Design review of a minibinder against a bacterial DUF5615 domain-containing protein

Target sequence: MRFLVDAQLPPALARWLDVQGHEAKHVVDLDMAAASDASIWSRASEERAVIVTKDEDFAVWRTAVDGPVPVIVWLRFGNTRRSELLRRFEVLLPQIMSAMDAGETLIEIE

Starting binder sequence: QYRMKELEKLYSKLEEIVKELKAKGIKAKLRHLKGGVIQLSIARNGIIVSVLARLKTSVEEEVKRVKREIERFVKSLIASQ

Backbone model:
């Protein structure tokens, strides 16, 4: 899987996904740390990458677009330590992958 | 004002769908998001999947679309058991 991790999340999440055998980039890796949501969306669409974000705007944007949209993994919990974030992802990644395989395009973690 | 009344109507009709899902034992919630978007979410196995609704055409057409998406998801949920 390809992942694009938004600026609000630590680069360590992208590194961890990469270690798990996925192709993961953080927006900092692409000189996109200050990029607009539209630019991130366009990049993910072009690369068929899953957007990993805390930002509701990506979910809302999906409703304004006709046609295929990038898969969004939306983290809705508050600020957490980096290690706890990674642990939650480790526990839930199989379920996230299963939902994507089933055709779900908006997946949330609370 | 017209859009706000139509949005309230949409929300109310989606609440009926949530009640039906709950009656079947499915954990469902309804929530307002930014920009006049309504989220119908279903929780399972530690993740949440959802259908987003917005007034693009009519309340009736949007309710019909949402029902179709919910049916697809519920079918997928049962198959993954």
């Amino acid at each position: 899987m390809r992942f694009l991790v938004d600026a609000q999340l630590p680069p360590a999440l992208a590194r961890w996904l990469d270690v798990q055998g996925h192709e993961a980039k953080h927006v900092v890796d692409l000189d996109m740390a200050a990029a607009s949501d539209a630019s991130i969306w366009s990049r993910a669409s072009e690369e068929r990458a899953v957007i990993v974000t805390k930002d509701e705007d990506f979910a809302v944007w999906r409703t304004a677009v006709d046609g295929p949209v990038p898969v969004i993994v939306w983290l809705r919990f508050g600020n957490t330590r980096r290690s706890e974030l990674l642990r939650r992802f480790e526990v839930l990644l199989p379920q996230i992958m299963s939902a994507m395989d089933a055709g779900e395009t908006l997946i949330e973690i609370e | 004002q017209y859009r706000m009344k139509e949005l309230e109507k949409l929300y109310s009709k989606l609440e009926e769908i949530v009640k039906e899902l709950k009656a079947k034992g499915i954990k469902a919630k309804l929530r307002h998001l930014k920009g006049g978007v309504i989220q119908l979410s279903i929780a399972r196995n530690g993740i949440i999947v959802s259908v987003l609704a917005r007034l693009k055409t009519s309340v009736e057409e949007e309710v019909k679309r949402v029902k179709r998406e919910i049916e697809r998801f519920v079918k997928s949920l049962i198959a993954s058991q």

All structures and effects described here came from computed models and their interface scores, with no experimental measurement.

The first variant, I47A, shortened an isoleucine in the binder's third strand that lay against the target's Q95 and I107. It was far inferior to the starting design by the score. The complex could no longer be modelled with confidence, which suggests that a methyl group was too little nonpolar surface to hold the strand here.

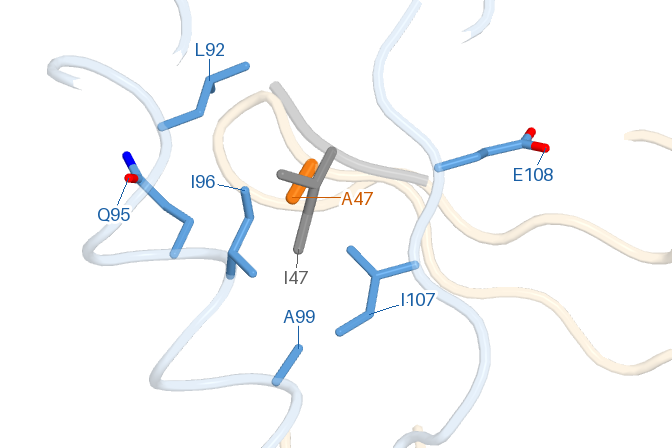
I47A near the target's Q95 and I107, with the old side chain in gray, the new one in orange and target residues in blue. Here and below, any dashes link polar atoms that lie close in one sampled model; some don't hold up in repeat predictions, and the text doesn't count them.

G46M replaced the loop glycine just before that strand, which only grazed the target's L92. The result was a large predicted loss, again without a reliable binding pose. The loop may need a backbone shape that glycine adopts easily, or may lack room for methionine.

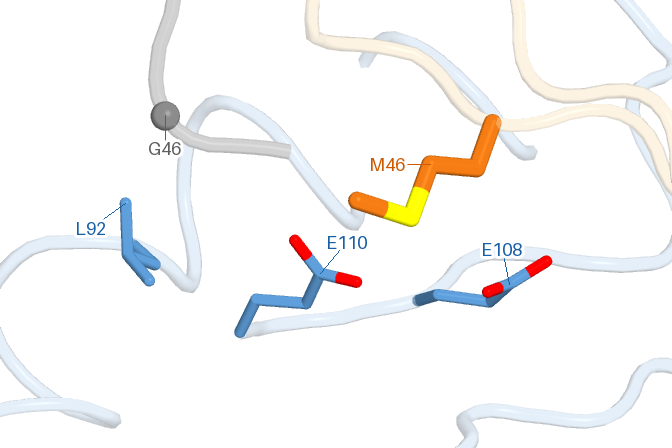
G46M laid onto the earlier design's pose, with the target's L92, E108 and E110.

L52M changed a third-strand leucine that rested on the target's A59, T63 and L106. This variant underperformed in silico. Methionine kept T63 and L106 but lost A59, and its longer, more flexible chain may have been harder to accommodate.

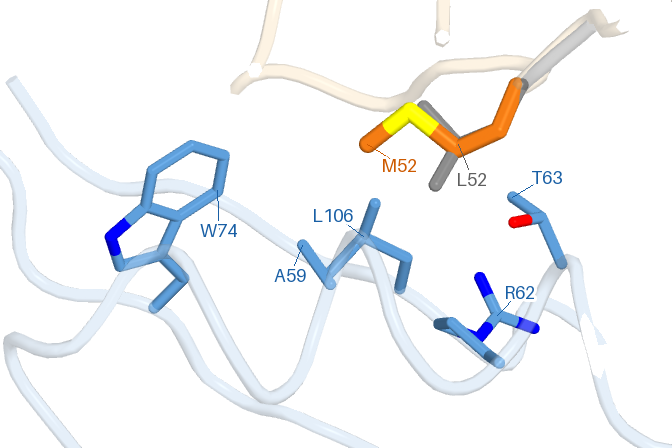
L52M beside the target's A59, T63 and L106.

In the binder's second strand, Q39N shortened a glutamine that hydrogen-bonded to the target's R76 and E108. Predicted affinity was higher, and this became the best design so far. Asparagine bonded only to E108, and binder R31 lost its salt bridge to the target's E110. However, binder I47 now reached the target's L92 and I96, and binder S50 paired backbones with the target's L106. The shorter amide probably let the third strand settle closer.

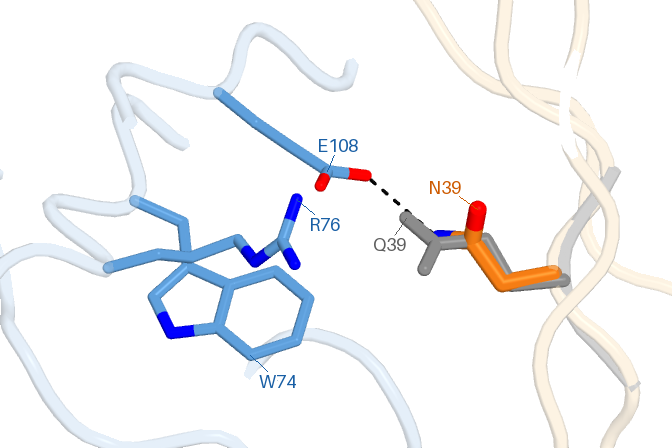
Q39N with the target's W74, R76 and E108.

L33E put an acid in place of a first-strand leucine that sat against the target's E56, V60 and W74. It was a much poorer predicted binder than the Q39N design. The glutamate made no lasting contact, the binder shifted on the target, and binder K34 lost its backbone hydrogen bond to the target's E56. A negative charge was probably ill suited to a largely nonpolar patch bordered by another glutamate.

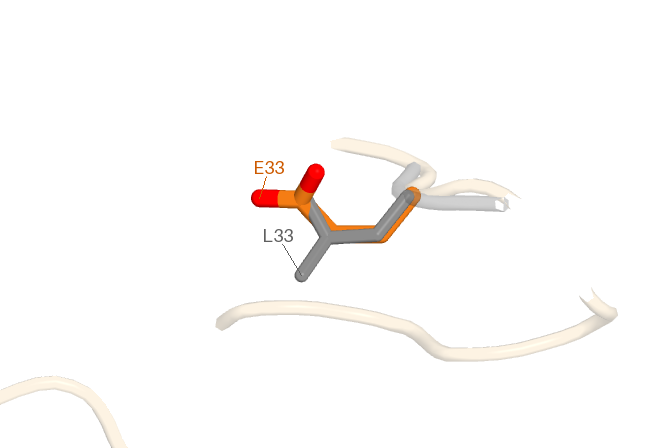
L33E with the old binder laid onto the new pose, where no target residue is close enough to be drawn.

I48F changed a third-strand residue that paired backbones with the target's E108 and lay across both E108 and E110. It gave a large predicted gain and was carried forward with Q39N. Phenylalanine kept the same partners, while binder K29 gained packing and a salt bridge with the target's E110, and binder R31 packed against its R76. A side chain branching farther from the backbone may have fitted better over the glutamates' nonpolar stems and helped seat the first strand.

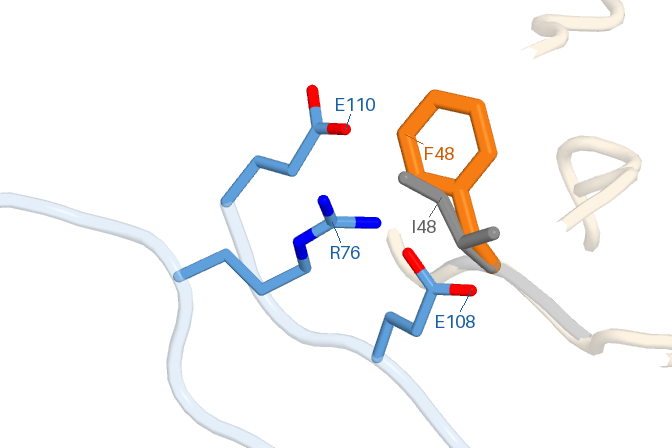
I48F with the target's R76, E108 and E110.

K29G+S41N+R54Q altered the lysine paired with the target's E110, a second-strand serine hydrogen-bonded to its E108, and a loop arginine that bonded to and rested on its T63. The score was essentially unchanged, so the mutations were not kept. G29 lost contact, N41 bonded to both glutamates, and Q54 kept the hold on T63. Binder N39 lost a bond to the target's R76 that had re-formed in the best design so far. Losses and gains may have cancelled.

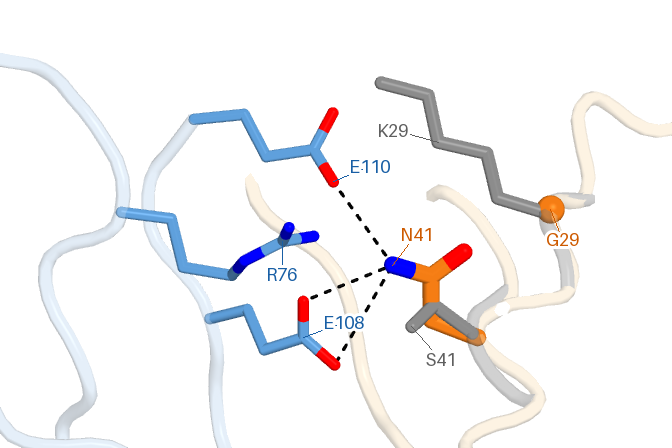
S41N and K29G near the target's R76, E108 and E110.

L33F+I47A+F48M changed the leucine on the target's E56, V60 and W74, the isoleucine now nestled among its L92, Q95, I96, I107 and I109, and the phenylalanine over its E108 and E110. Predicted affinity was far lower, and no dependable pose emerged. I47A had done the same alone and could have been sufficient, so little could be learned about the other two mutations.

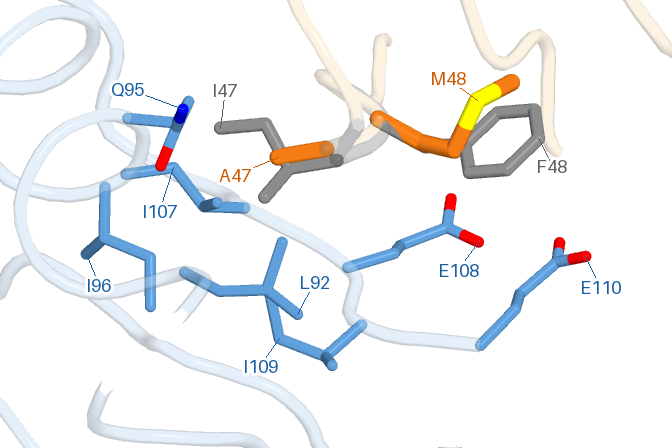
I47A and F48M with the target's L92, Q95, I96 and I107 through E110.

I47S placed a small polar residue where isoleucine had met that same mostly hydrophobic cluster. The variant underperformed severely in silico, and the binder could not be placed with confidence. Like alanine, serine probably left too much of the site unfilled.

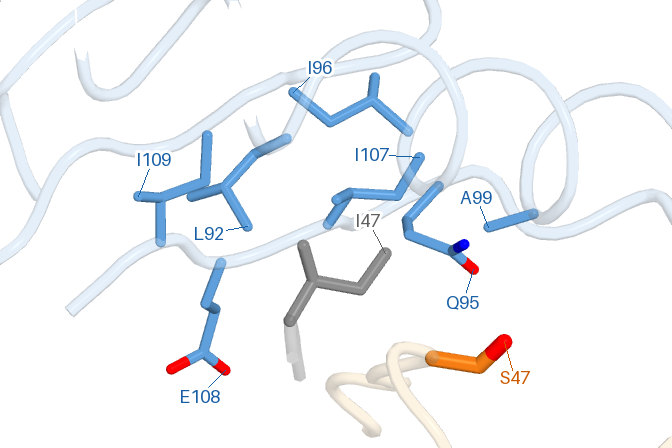
I47S laid onto the earlier design's pose, with the target's L92, Q95, I96, I107 and I109.

F48Y added a hydroxyl to the ring lying over the target's E108 and E110. Predicted affinity stayed about level, and phenylalanine was retained. Tyrosine kept the same backbone pairing and packing, and its hydroxyl apparently found no useful partner.

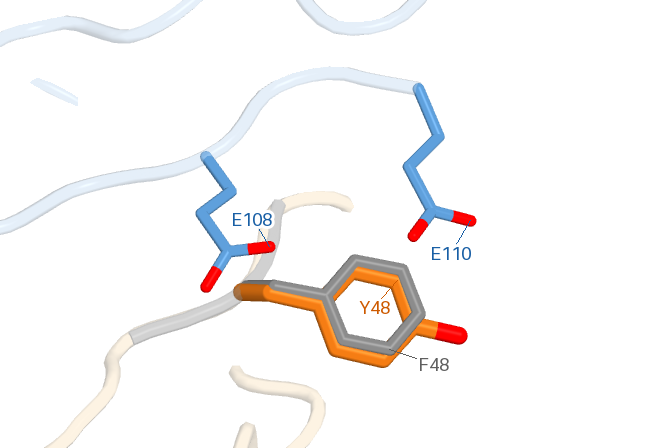
F48Y over the target's E108 and E110.

E6Q+S50G+F73L combined mutations in three parts of the binder. E6, in the first helix, had no stable target contact. S50 paired backbones with the target's L106, packed against it and hydrogen-bonded to E108, while F73, in the second helix, touched the target's E104. The variant was superior by the score and became the best design so far. Q6 stayed clear of the target, G50 kept only the backbone pairing, and L73 still met E104. Binder L52 gained contact with the target's R62, and binder I47 lost I107. Smaller side chains may have eased the fit, but no mutation could be credited individually.

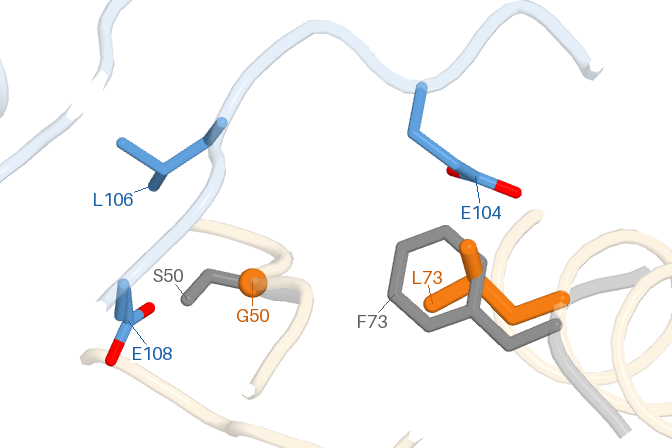
S50G and F73L with the target's E104, L106 and E108.

F48N+G50I+S76W replaced the phenylalanine over the target's E108 and E110, the glycine paired with its L106, and a second-helix serine that just brushed its A102 and E104. This was a large predicted loss. N48 hydrogen-bonded to both glutamates but no longer packed on E110, I50 touched L106 and E108 but lost the backbone pairing, and W76 reached the target's A99 and A102. Binder K29 and R31 also lost contacts with E110. The added interactions probably could not make up for weaker strand pairing and lost nonpolar cover, though the causes were not separated.

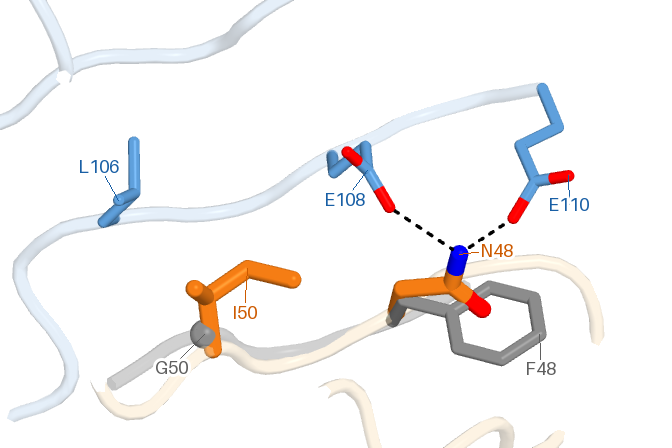
F48N and G50I with the target's L106, E108 and E110.

F48L swapped the ring over the target's E108 and E110 for an aliphatic side chain. The variant performed about equally in silico and was not adopted. Leucine preserved the backbone pairing and packing, although binder N45 lost contact with the target's Q95. Aromaticity thus seemed unnecessary. Leucine, phenylalanine and tyrosine all branch one carbon farther out than the original isoleucine, so shape may have mattered more.

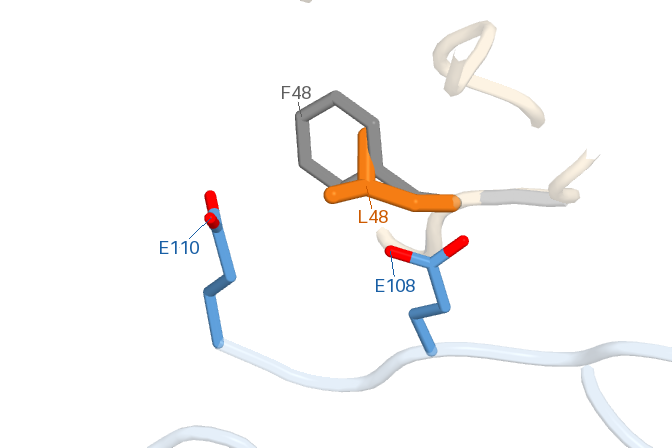
F48L over the target's E108 and E110.

L33H introduced a polar ring where leucine had contacted the target's E56, V60 and W74. It was a poorer predicted binder. Histidine stayed on W74 and hydrogen-bonded to the target's E56 and R76, but it left V60, and binder K34 lost its backbone bond to E56. Together with L33E, this suggested that nonpolar packing was worth more here than polar interactions.

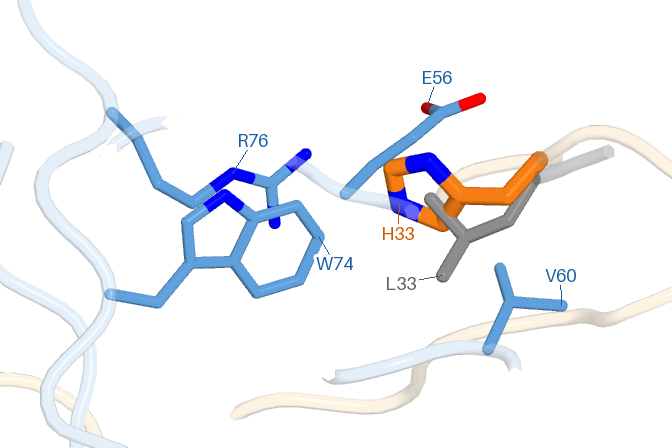
L33H among the target's E56, V60, W74 and R76.

K29R+G50F+R54Y changed the lysine salt-bridged to the target's E110, the glycine paired with its L106, and the arginine bonded to the backbone of its T63. There was no clear predicted gain or loss, and the variant was set aside. F50 kept the backbone pairing and reached the target's F58, W74, L106, I107 and E108. R29 bridged to E108 and E110 but approached the target's like-charged R76, and Y54 touched T63 without a hydrogen bond. Binder L33 lost the target's V60, and binder N39 lost R76. Position 50 could evidently hold a large residue, but any benefit may have been offset by these losses.

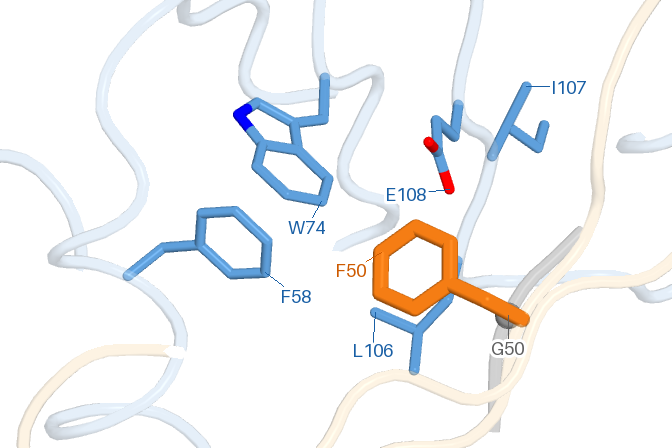
G50F among the target's F58, W74, L106, I107 and E108.

L52A trimmed the leucine resting on the target's A59, R62, T63 and L106. The score hardly moved, and leucine stayed. Alanine only skimmed A59, T63 and L106, and binder N39 lost its bond to the target's R76. This packing therefore seemed dispensable, making methionine's earlier loss more likely a matter of awkward fit than of the missing A59 contact.

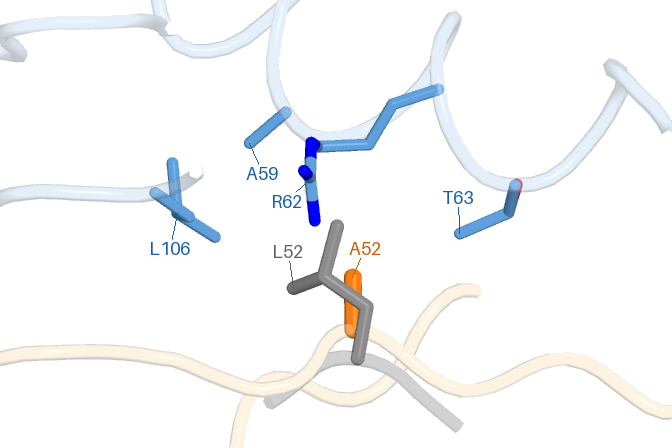
L52A beside the target's A59, R62, T63 and L106.

I47V removed one carbon from the isoleucine contacting the target's L92, Q95, I96 and I109. Predicted affinity was comparable, so isoleucine was kept. Valine packed against the target's I107 instead. A branched hydrophobic side chain apparently sufficed to hold the pose that alanine and serine had lost.

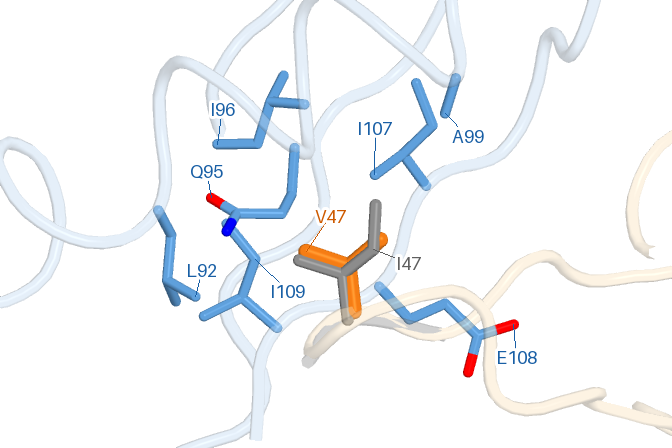
I47V with the target's L92, Q95, I96, I107 and I109.

The best design overall carried E6Q+Q39N+I48F+S50G+F73L. It was far superior to the starting design by the score, and its interface was modelled with confidence.

Final binder sequence: QYRMKQLEKLYSKLEEIVKELKAKGIKAKLRHLKGGVINLSIARNGIFVGVLARLKTSVEEEVKRVKREIERLVKSLIASQ

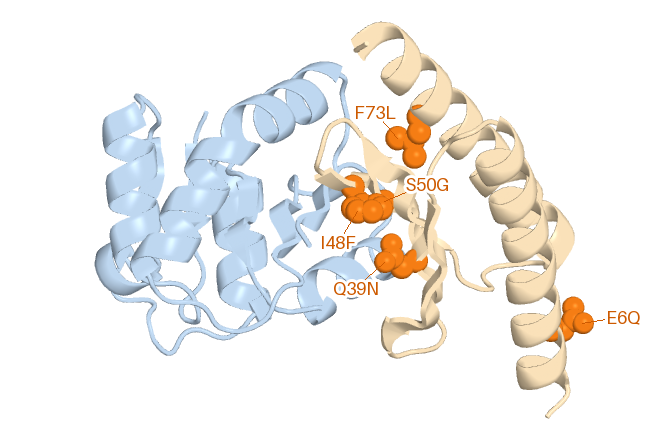
The whole final complex, with the target in pale blue, the binder in pale orange and side chains that differ from the start as orange spheres.

For this target, the predictions favored a binder strand paired with the target's strand, through binder positions 48 and 50 against E108 and L106. Position 47 needed a branched hydrophobic residue, isoleucine or valine, facing the cluster around the target's L92, I96 and I107. Position 48 did best with phenylalanine, tyrosine or leucine over the target's E108 and E110. Leucine was preferred at binder position 33, against the target's V60 and W74, as were asparagine over glutamine at 39 and glycine over methionine at 46. Binder position 52 accepted leucine or alanine, while 29, 41, 50 and 54 tolerated changes that were tested only in combination.

The predictions argued against alanine or serine at binder position 47, polar or acidic residues at 33, methionine at 46 or 52, and probably anything that breaks the backbone pairing. Extra side-chain hydrogen bonds brought no predicted gain when they came at the cost of nonpolar packing.